Minibinder mutants against a Nitrospinaceae metal-binding protein

The target was a metal-binding protein from Nitrospinaceae, possibly a single domain of it.

Target sequence: MISETANVKHLPTERVSSSQMIQEAEALGSARAKVIPVHEITLGHWVRLRCQFGCSFFNQRHTCPTFTPTSDEMGDILLSYRRAMMVEASNSADVHALVLCLESRLREKGFFKAFGMGALPCDLCEVCTIESNCKYPDRARPTLQACGIDVSQTLLNIGWDFAVKFQPCTEGHTIGMVLLD

Starting binder: SFRLRAAYLVRHRGRRYHVKFWNTGMYSVLDLEDDDLLAVDPLPPGMTYREQIRAFLGDDVEIERLQ

Predicted complex (target, then binder):
């Protein structure tokens, strides 16, 4: 239910309820999903250390540092959004497919800046062309941690009640995110 | 970075809500019974936190400040 005020303009996407989006995510195979205000997303400069000194793909993929937003840049990006959807997949590889499918369906509903973020470094190419533009910019997506997002703290903020083991980037995790509107 | 300015537990007709006010001037309303995020909107100029809660959920609410 949205309260009417004289100065608030309703965007078409505001009529798509979080319940509707959660149901769609679950129908696509999410183990669970939750729509959150972007303000629950925690950023951390420390996250970069895990990529730089915990992952062999640092500076080797367009979807990894240093090609992806820093924590500060991601903070500025999040100021353009109101809502994000958190999803849990059955395994790390399924996260990519899930967030891309959700992103595409949300764009069809008018979420013109919807953007999915995954759990594993990109594997679309055998060797990433980091000395040129990405070959598949419409399918390649960064990981949450490559964008400076503190996944464990974000999960705590939203009441997802397990300790998330922080794995090396190459092992991944089961959490994805789609920035909505 | 985002910081929470205030958070409230609000009870209305047997349902519970979290209403949070953020350092960006935005507020959010979460229905706790079904985890449904009902709003993420600007707090109008001059509106107090409790006035916004009542504007959204009605005057017949029980409001408890959490932080």
């Amino acid at each position: 239910m949205i309260s009417e005020t004289a100065n608030v303009k309703h965007l078409p996407t505001e009529r798509v309820s979080s319940s509707q989006m959660i149901q769609e995510a679950e129908a696509l195979g999410s183990a669970r999903a939750k729509v959150i205000p972007v303000h629950e997303i925690t950023l951390g400069h420390w996250v970069r250390l895990r990529c730089q000194f915990g992952c062999s793909f640092f500076n080797q993929r367009h979807t990894c540092p240093t090609f992806t937003p820093t924590s500060d840049e991601m903070g500025d990006i999040l100021l353009s959004y109101r809502r994000a959807m958190m999803v849990e997949a059955s395994n790390s590889a399924d996260v990519h497919a899930l967030v891309l499918c959700l992103e595409s369906r949300l764009r069809e509903k008018g979420f013109f800046k919807a953007f999915g973020m995954g759990a594993l470094p990109c594997d679309l190419c055998e060797v990433c062309t980091i000395e040129s533009n990405c070959k598949y910019p419409d399918r390649a997506r960064p990981t949450l941690q490559a964008c400076g997002i503190d996944v464990s703290q974000t999960l705590l903020n939203i009441g997802w009640d397990f300790a998330v083991k922080f794995q090396p980037c190459t092992e991944g995790h089961t959490i994805g995110m789609v920035l909505l509107d | 970075s985002f910081r929470l300015r205030a958070a409230y537990l609000v009870r209305h007709r047997g349902r519970r809500y979290h209403v949070k006010f953020w350092n960006t001037g935005m507020y959010s309303v979460l229905d706790l019974e079904d985890d449904d995020l009902l709003a993420v909107d600007p707090l109008p100029p001059g509106m107090t936190y409790r006035e916004q809660i009542r504007a959204f959920l009605g005057d017949d609410v029980e409001i408890e400040r959490l932080q």

Nothing was measured in a laboratory; all structures and outcomes were computed predictions.

The first mutant combined F2H and F56N and, per the prediction, appeared to compromise binding. The binder's loop residue Phe2 had rested against target Val38, His39, Leu78 and Leu79. The smaller, more polar histidine lost both leucines, suggesting a poorer match to this hydrophobic patch. Binder position 56, in the helix, made no lasting target contact with either side chain.

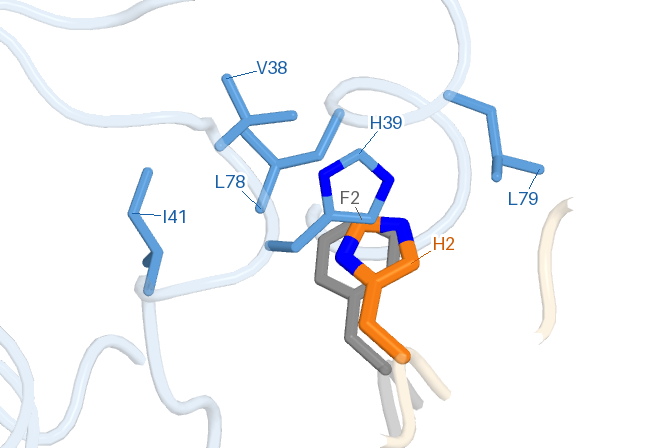
F2H beside target Val38, His39, Leu78 and Leu79, with the old side chain gray, the new one orange and target residues blue. These views use one predicted model apiece and draw its polar contacts as dashes; the text counts only contacts that most of the models share.

M26L with L37I seemed to leave predicted affinity lower. Binder Leu26 kept target His39 but lost Arg82, which the longer methionine had reached. Binder Leu37 had nestled among target Val35, Ile36, Pro37 and Arg83; isoleucine, which branches nearer the backbone, retained only Pro37 and a backbone hydrogen bond to Ser18. The binder also shifted, and its Phe2 left target Leu79.

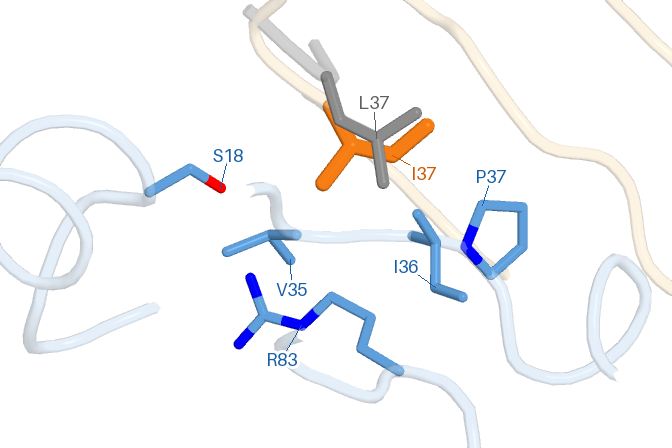
L37I with target Ser18, Val35, Ile36, Pro37 and Arg83.

What F2L and W22F did to modelled binding was reduce it sharply, leaving no reliable bound arrangement. Binder Trp22, on the second strand, had lain against target His39 and Glu40. Both swaps stayed hydrophobic but shrank the side chain, so size and shape probably mattered around target His39.

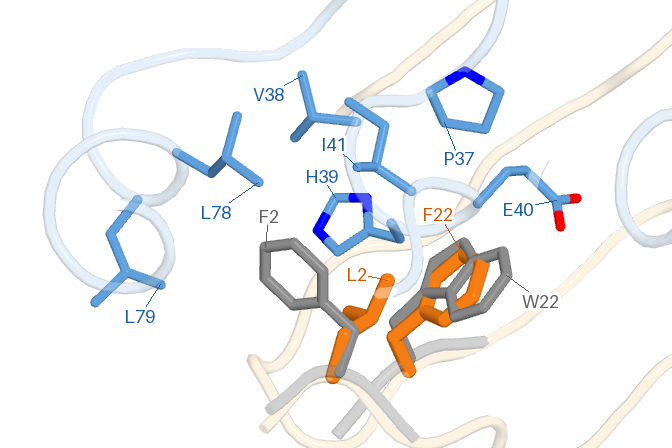
F2L and W22F laid onto the earlier pose, near target Val38, His39, Glu40, Leu78 and Leu79.

The K20R and D35L mutant was predicted to bind worse. Binder Arg20 preserved the lysine's salt bridge to target Glu40, whereas uncharged Leu35 gave up the aspartate's salt bridge and packing with target Lys34. The binder moved and its Trp22 slipped off target Glu40. The lost charge pair was a plausible cause, although it was not tested alone.

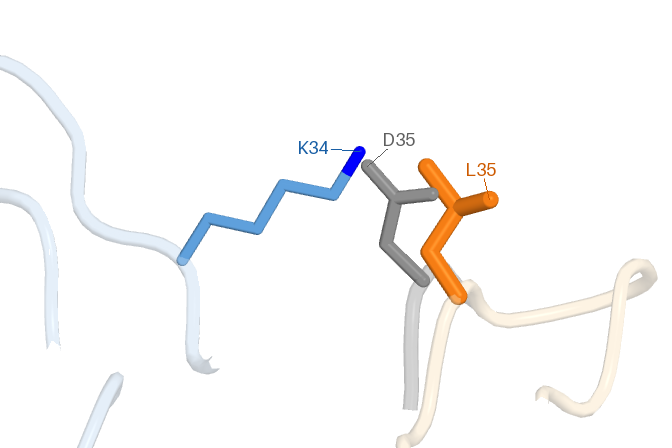
D35L beside target Lys34.

In the prediction, L37G with L38H appeared to compromise binding severely, and the binder could not be placed with confidence. Glycine removed the side chain that had fitted against target Val35, Ile36, Pro37 and Arg83, and may have loosened the binder's fourth strand. Binder Leu38 had held no persistent target contact.

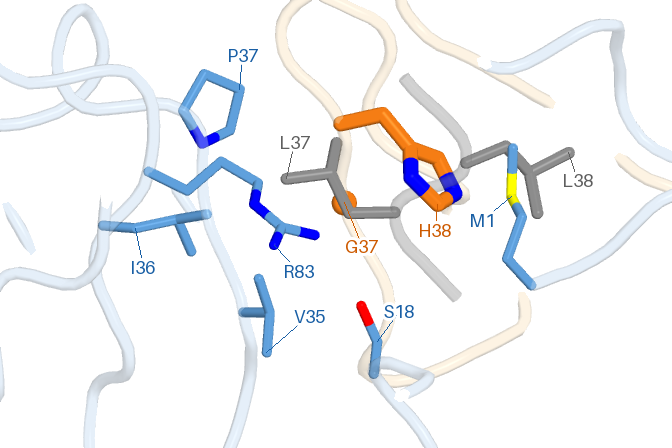
L37G and L38H near target Ser18, Val35, Ile36, Pro37 and Arg83.

It seemed that A55N with F56Y left computed affinity higher, and this mutant became the baseline. Both swaps added polarity to the binder's helix, but neither position engaged the target consistently before or after. The contacts did not explain the gain.

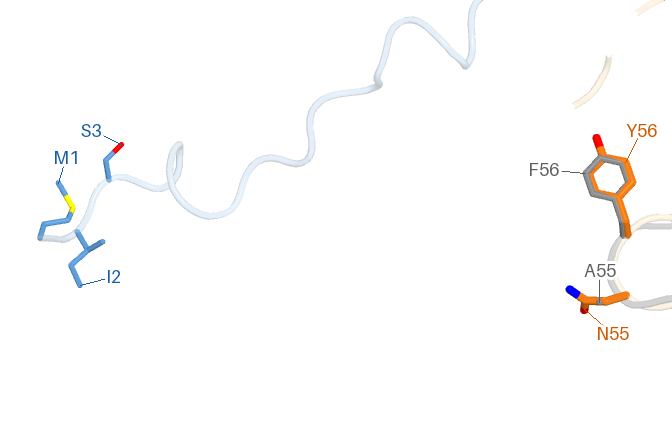
A55N and F56Y near target Met1, Ile2 and Ser3.

Relative to the new baseline, W22N and D36G greatly reduced predicted binding and gave no dependable pose. Asparagine lacked the broad ring that binder Trp22 had laid against target His39 and Glu40, and glycine lacked the carboxylate with which binder Asp36 had hydrogen-bonded to target Ser18. Either loss could have contributed.

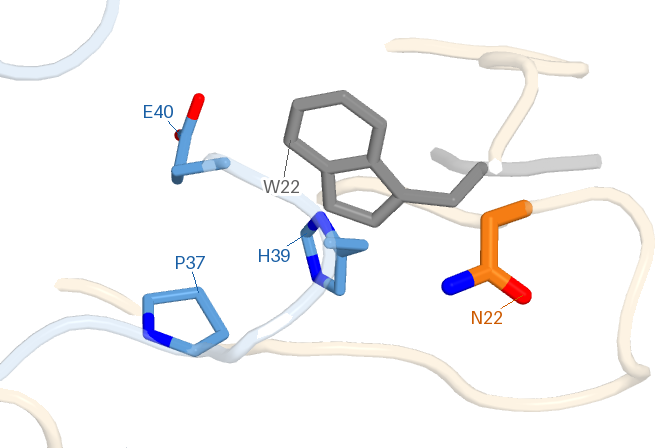
W22N near target Pro37, His39 and Glu40.

The F2Y and P42L mutant probably bound much worse, according to the model. Like histidine before it, binder Tyr2 kept target Val38 and His39 but lost Leu78 and Leu79, again suggesting that the leucines disfavored a polar group. Binder Pro42 had only grazed target Arg82, and leucine made no regular contact, though replacing proline may also have relaxed the strand.

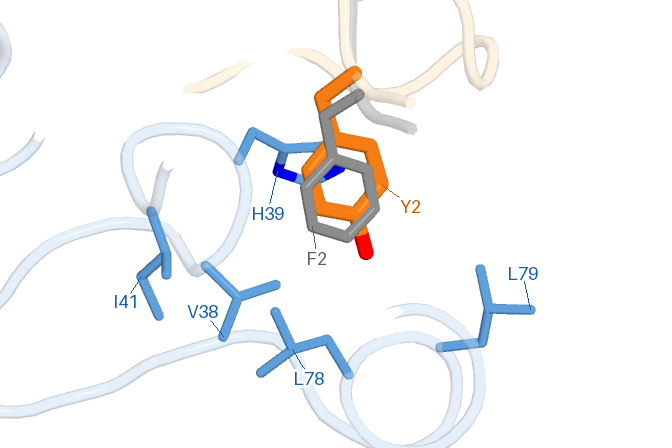
F2Y beside target Val38, His39, Leu78 and Leu79.

Per the calculation, L30F with V40S appeared to weaken binding. Binder Phe30 leaned on target Lys34, which leucine had scarcely reached. Binder Ser40 hydrogen-bonded to the backbone of target Arg82 but lost the valine's packing against Pro37 and Arg82, and the pose changed. The loss of nonpolar surface may have outweighed the added contact.

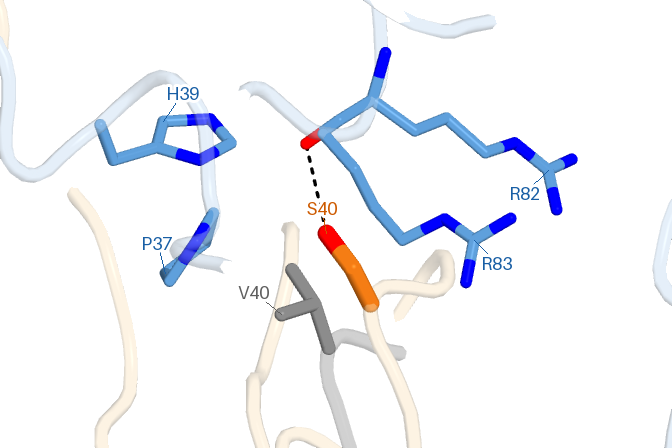
V40S with target Pro37, His39, Arg82 and Arg83.

F2Q with V40P seemed to leave predicted affinity far lower, with no trustworthy placement of the binder. Glutamine offered a polar amide to the target's hydrophobic patch. Proline, which lacks a backbone NH and fits strands poorly, may have disrupted the backbone hydrogen bond from binder position 40 to target Arg82.

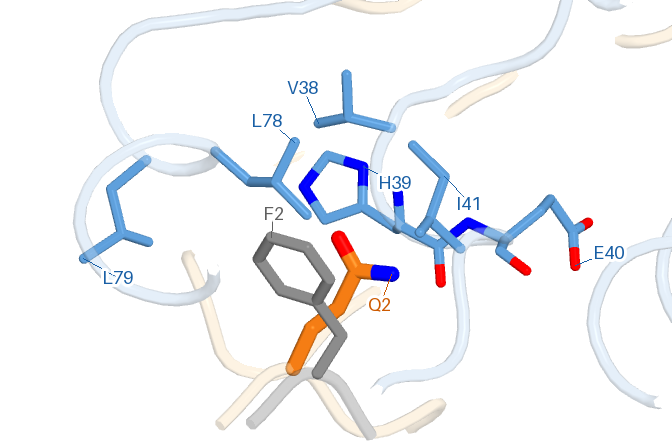
F2Q laid onto the earlier pose, near target Val38, His39, Leu78 and Leu79.

What L37S and P42N did to computed binding was reduce it heavily. Neither new residue stayed in contact with the target. The binder repositioned so that its Leu38 met target Val35, Ile36 and Pro37, formerly covered by its Leu37, while its Asp35 and Asp36 lost target Lys34 and Ser18, respectively. This suggested a site suited to leucine, here refilled at the expense of neighboring polar contacts.

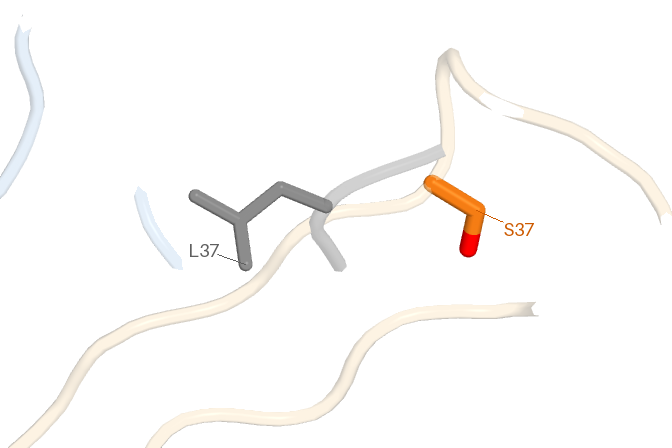
L37S, with the old binder laid onto the new pose and no target residue near enough to draw.

The W22Y and Q52L mutant was expected to bind worse. Binder Tyr22 still lay against target His39 but exchanged packing on Glu40 for a hydrogen bond, which may not have made up for the smaller ring. Binder position 52, in the helix, had no sustained target contact in either form.

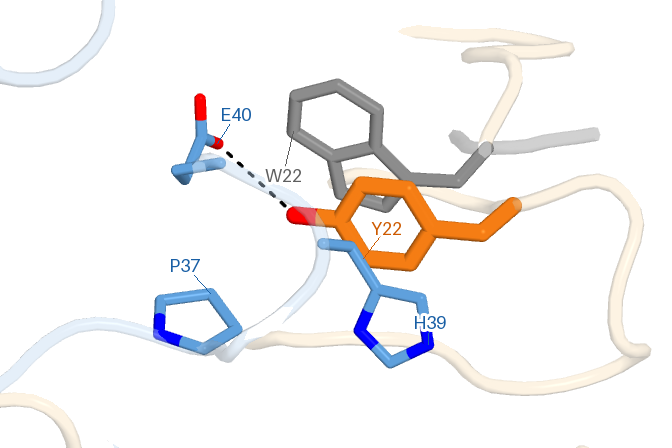
W22Y near target Pro37, His39 and Glu40.

As modelled, S28Y with D35Q appeared to compromise binding greatly, and no credible pose emerged. Binder Ser28, on the third strand, had sat against target Pro37, where tyrosine may have been too bulky. Neutral glutamine at binder position 35 could not reproduce the salt bridge to target Lys34.

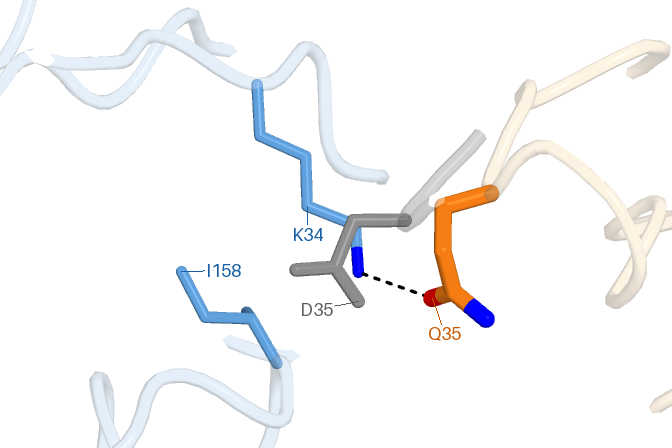
D35Q near target Lys34 and Ile158.

It seemed that T24D with N55A left predicted affinity higher, and the mutant was carried forward as the baseline. In a binder loop, Asp24 kept the threonine's hydrogen bond to target His39 while losing its packing there. A carboxylate may have been the better partner for histidine, but the swaps were not separated. Restored binder Ala55 made no lasting target contact, and Tyr56 was retained.

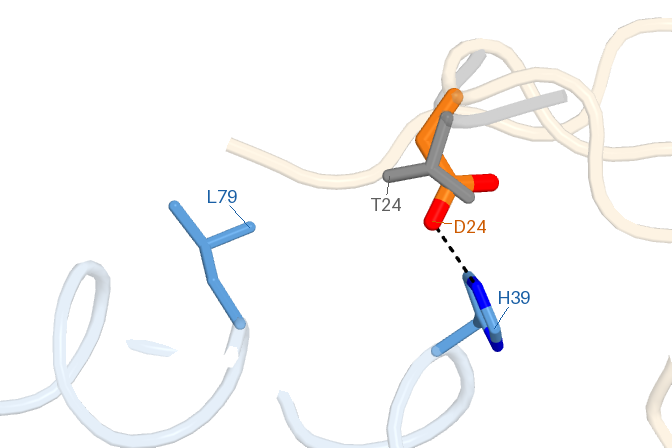
T24D with target His39 and Leu79.

Against this baseline, L30H and D36E reduced modelled binding. Binder His30, like leucine, only brushed target Lys34. Binder Asp36 had hydrogen-bonded to target Ser18 and to both the side chain and backbone of Ser19. Glutamate kept a bond to Ser19 but merely rested on Ser18, so its extra length probably misplaced the carboxylate.

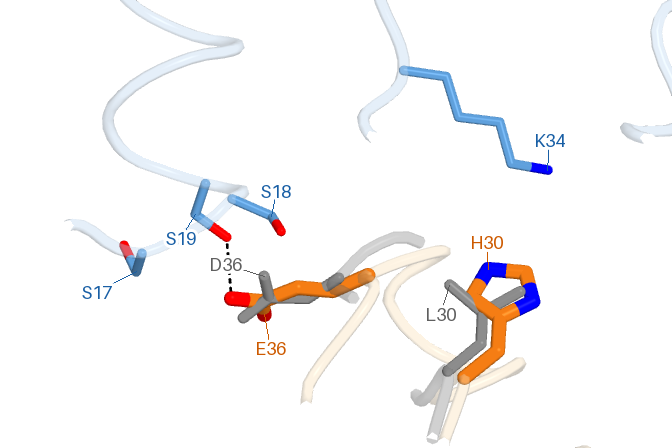
D36E and L30H near target Ser18, Ser19 and Lys34.

The S28T and E62T mutant was predicted to bind about equally well, and the baseline was kept. Binder Thr28 met target Pro37 as serine had, while binder position 62 remained without a stable target contact. A shift in pose cost binder Asp36 its bonds to target Ser19, with no evident net penalty.

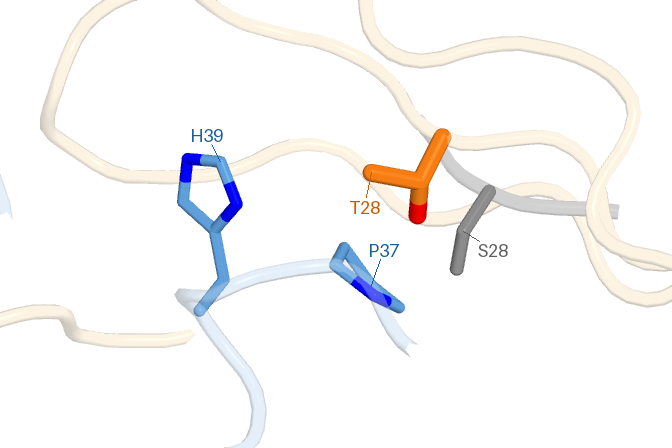
S28T beside target Pro37 and His39.

Per the prediction, K20Q with P42D appeared to compromise binding severely. Binder Gln20 lost the lysine's salt bridge and hardly reached target Glu40, while binder Asp42 gained a salt bridge to target Arg82. Binder Asp41 already paired with that arginine, so a second acid may have added too little to offset losing the lysine, the proline or both.

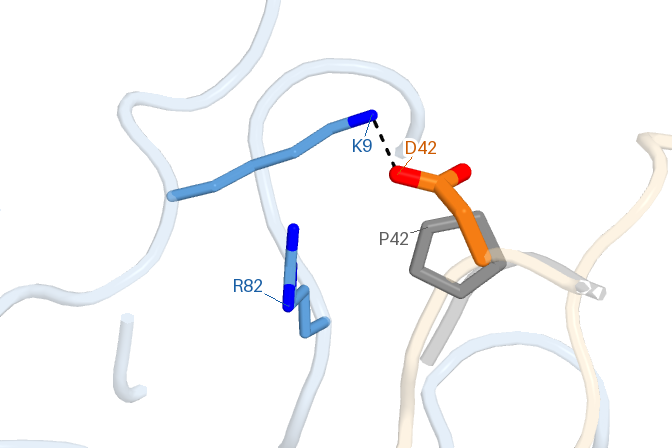
P42D near target Lys9 and Arg82.

The best design overall differed from the start by T24D and F56Y. It was predicted to bind far better, with a confidently modelled interface, although neither swap was tested alone.

Final binder: SFRLRAAYLVRHRGRRYHVKFWNDGMYSVLDLEDDDLLAVDPLPPGMTYREQIRAYLGDDVEIERLQ

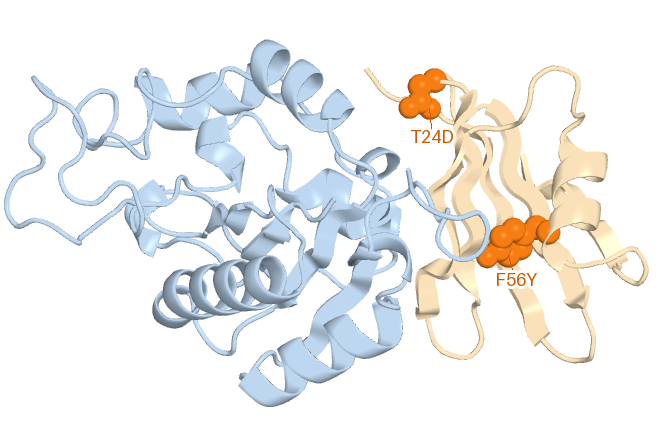
The final complex, with the target pale blue, the binder pale orange and side chains that differ from the start as orange spheres.

The predictions favored a nonpolar core centered on target Pro37 and His39, with the caveat that every mutant carried paired swaps. On the binder, this meant Phe2 against target Val38, His39, Leu78 and Leu79; the large ring of Trp22 against target His39 and Glu40; and the long side chain of Met26 spanning target His39 and Arg82. Binder Leu37 and Val40 covered target Pro37 and its surroundings while making backbone hydrogen bonds to target Ser18 and Arg82, respectively. Serine or threonine suited binder position 28.

Around this core, the predictions favored a positive side chain at binder position 20 for target Glu40, and aspartates at binder positions 24, 35, 36 and 41 for target His39, Lys34, Ser18 and Ser19, and Arg82, in that order. Binder Tyr56 and Pro42 were worth keeping, for reasons the contacts left unclear. The models argued against polar or smaller residues at binder positions 2, 22, 37 and 40, isoleucine at 37, proline at 40, bulk at 28, a longer acid at 36, and loss of charge at 20 or 35.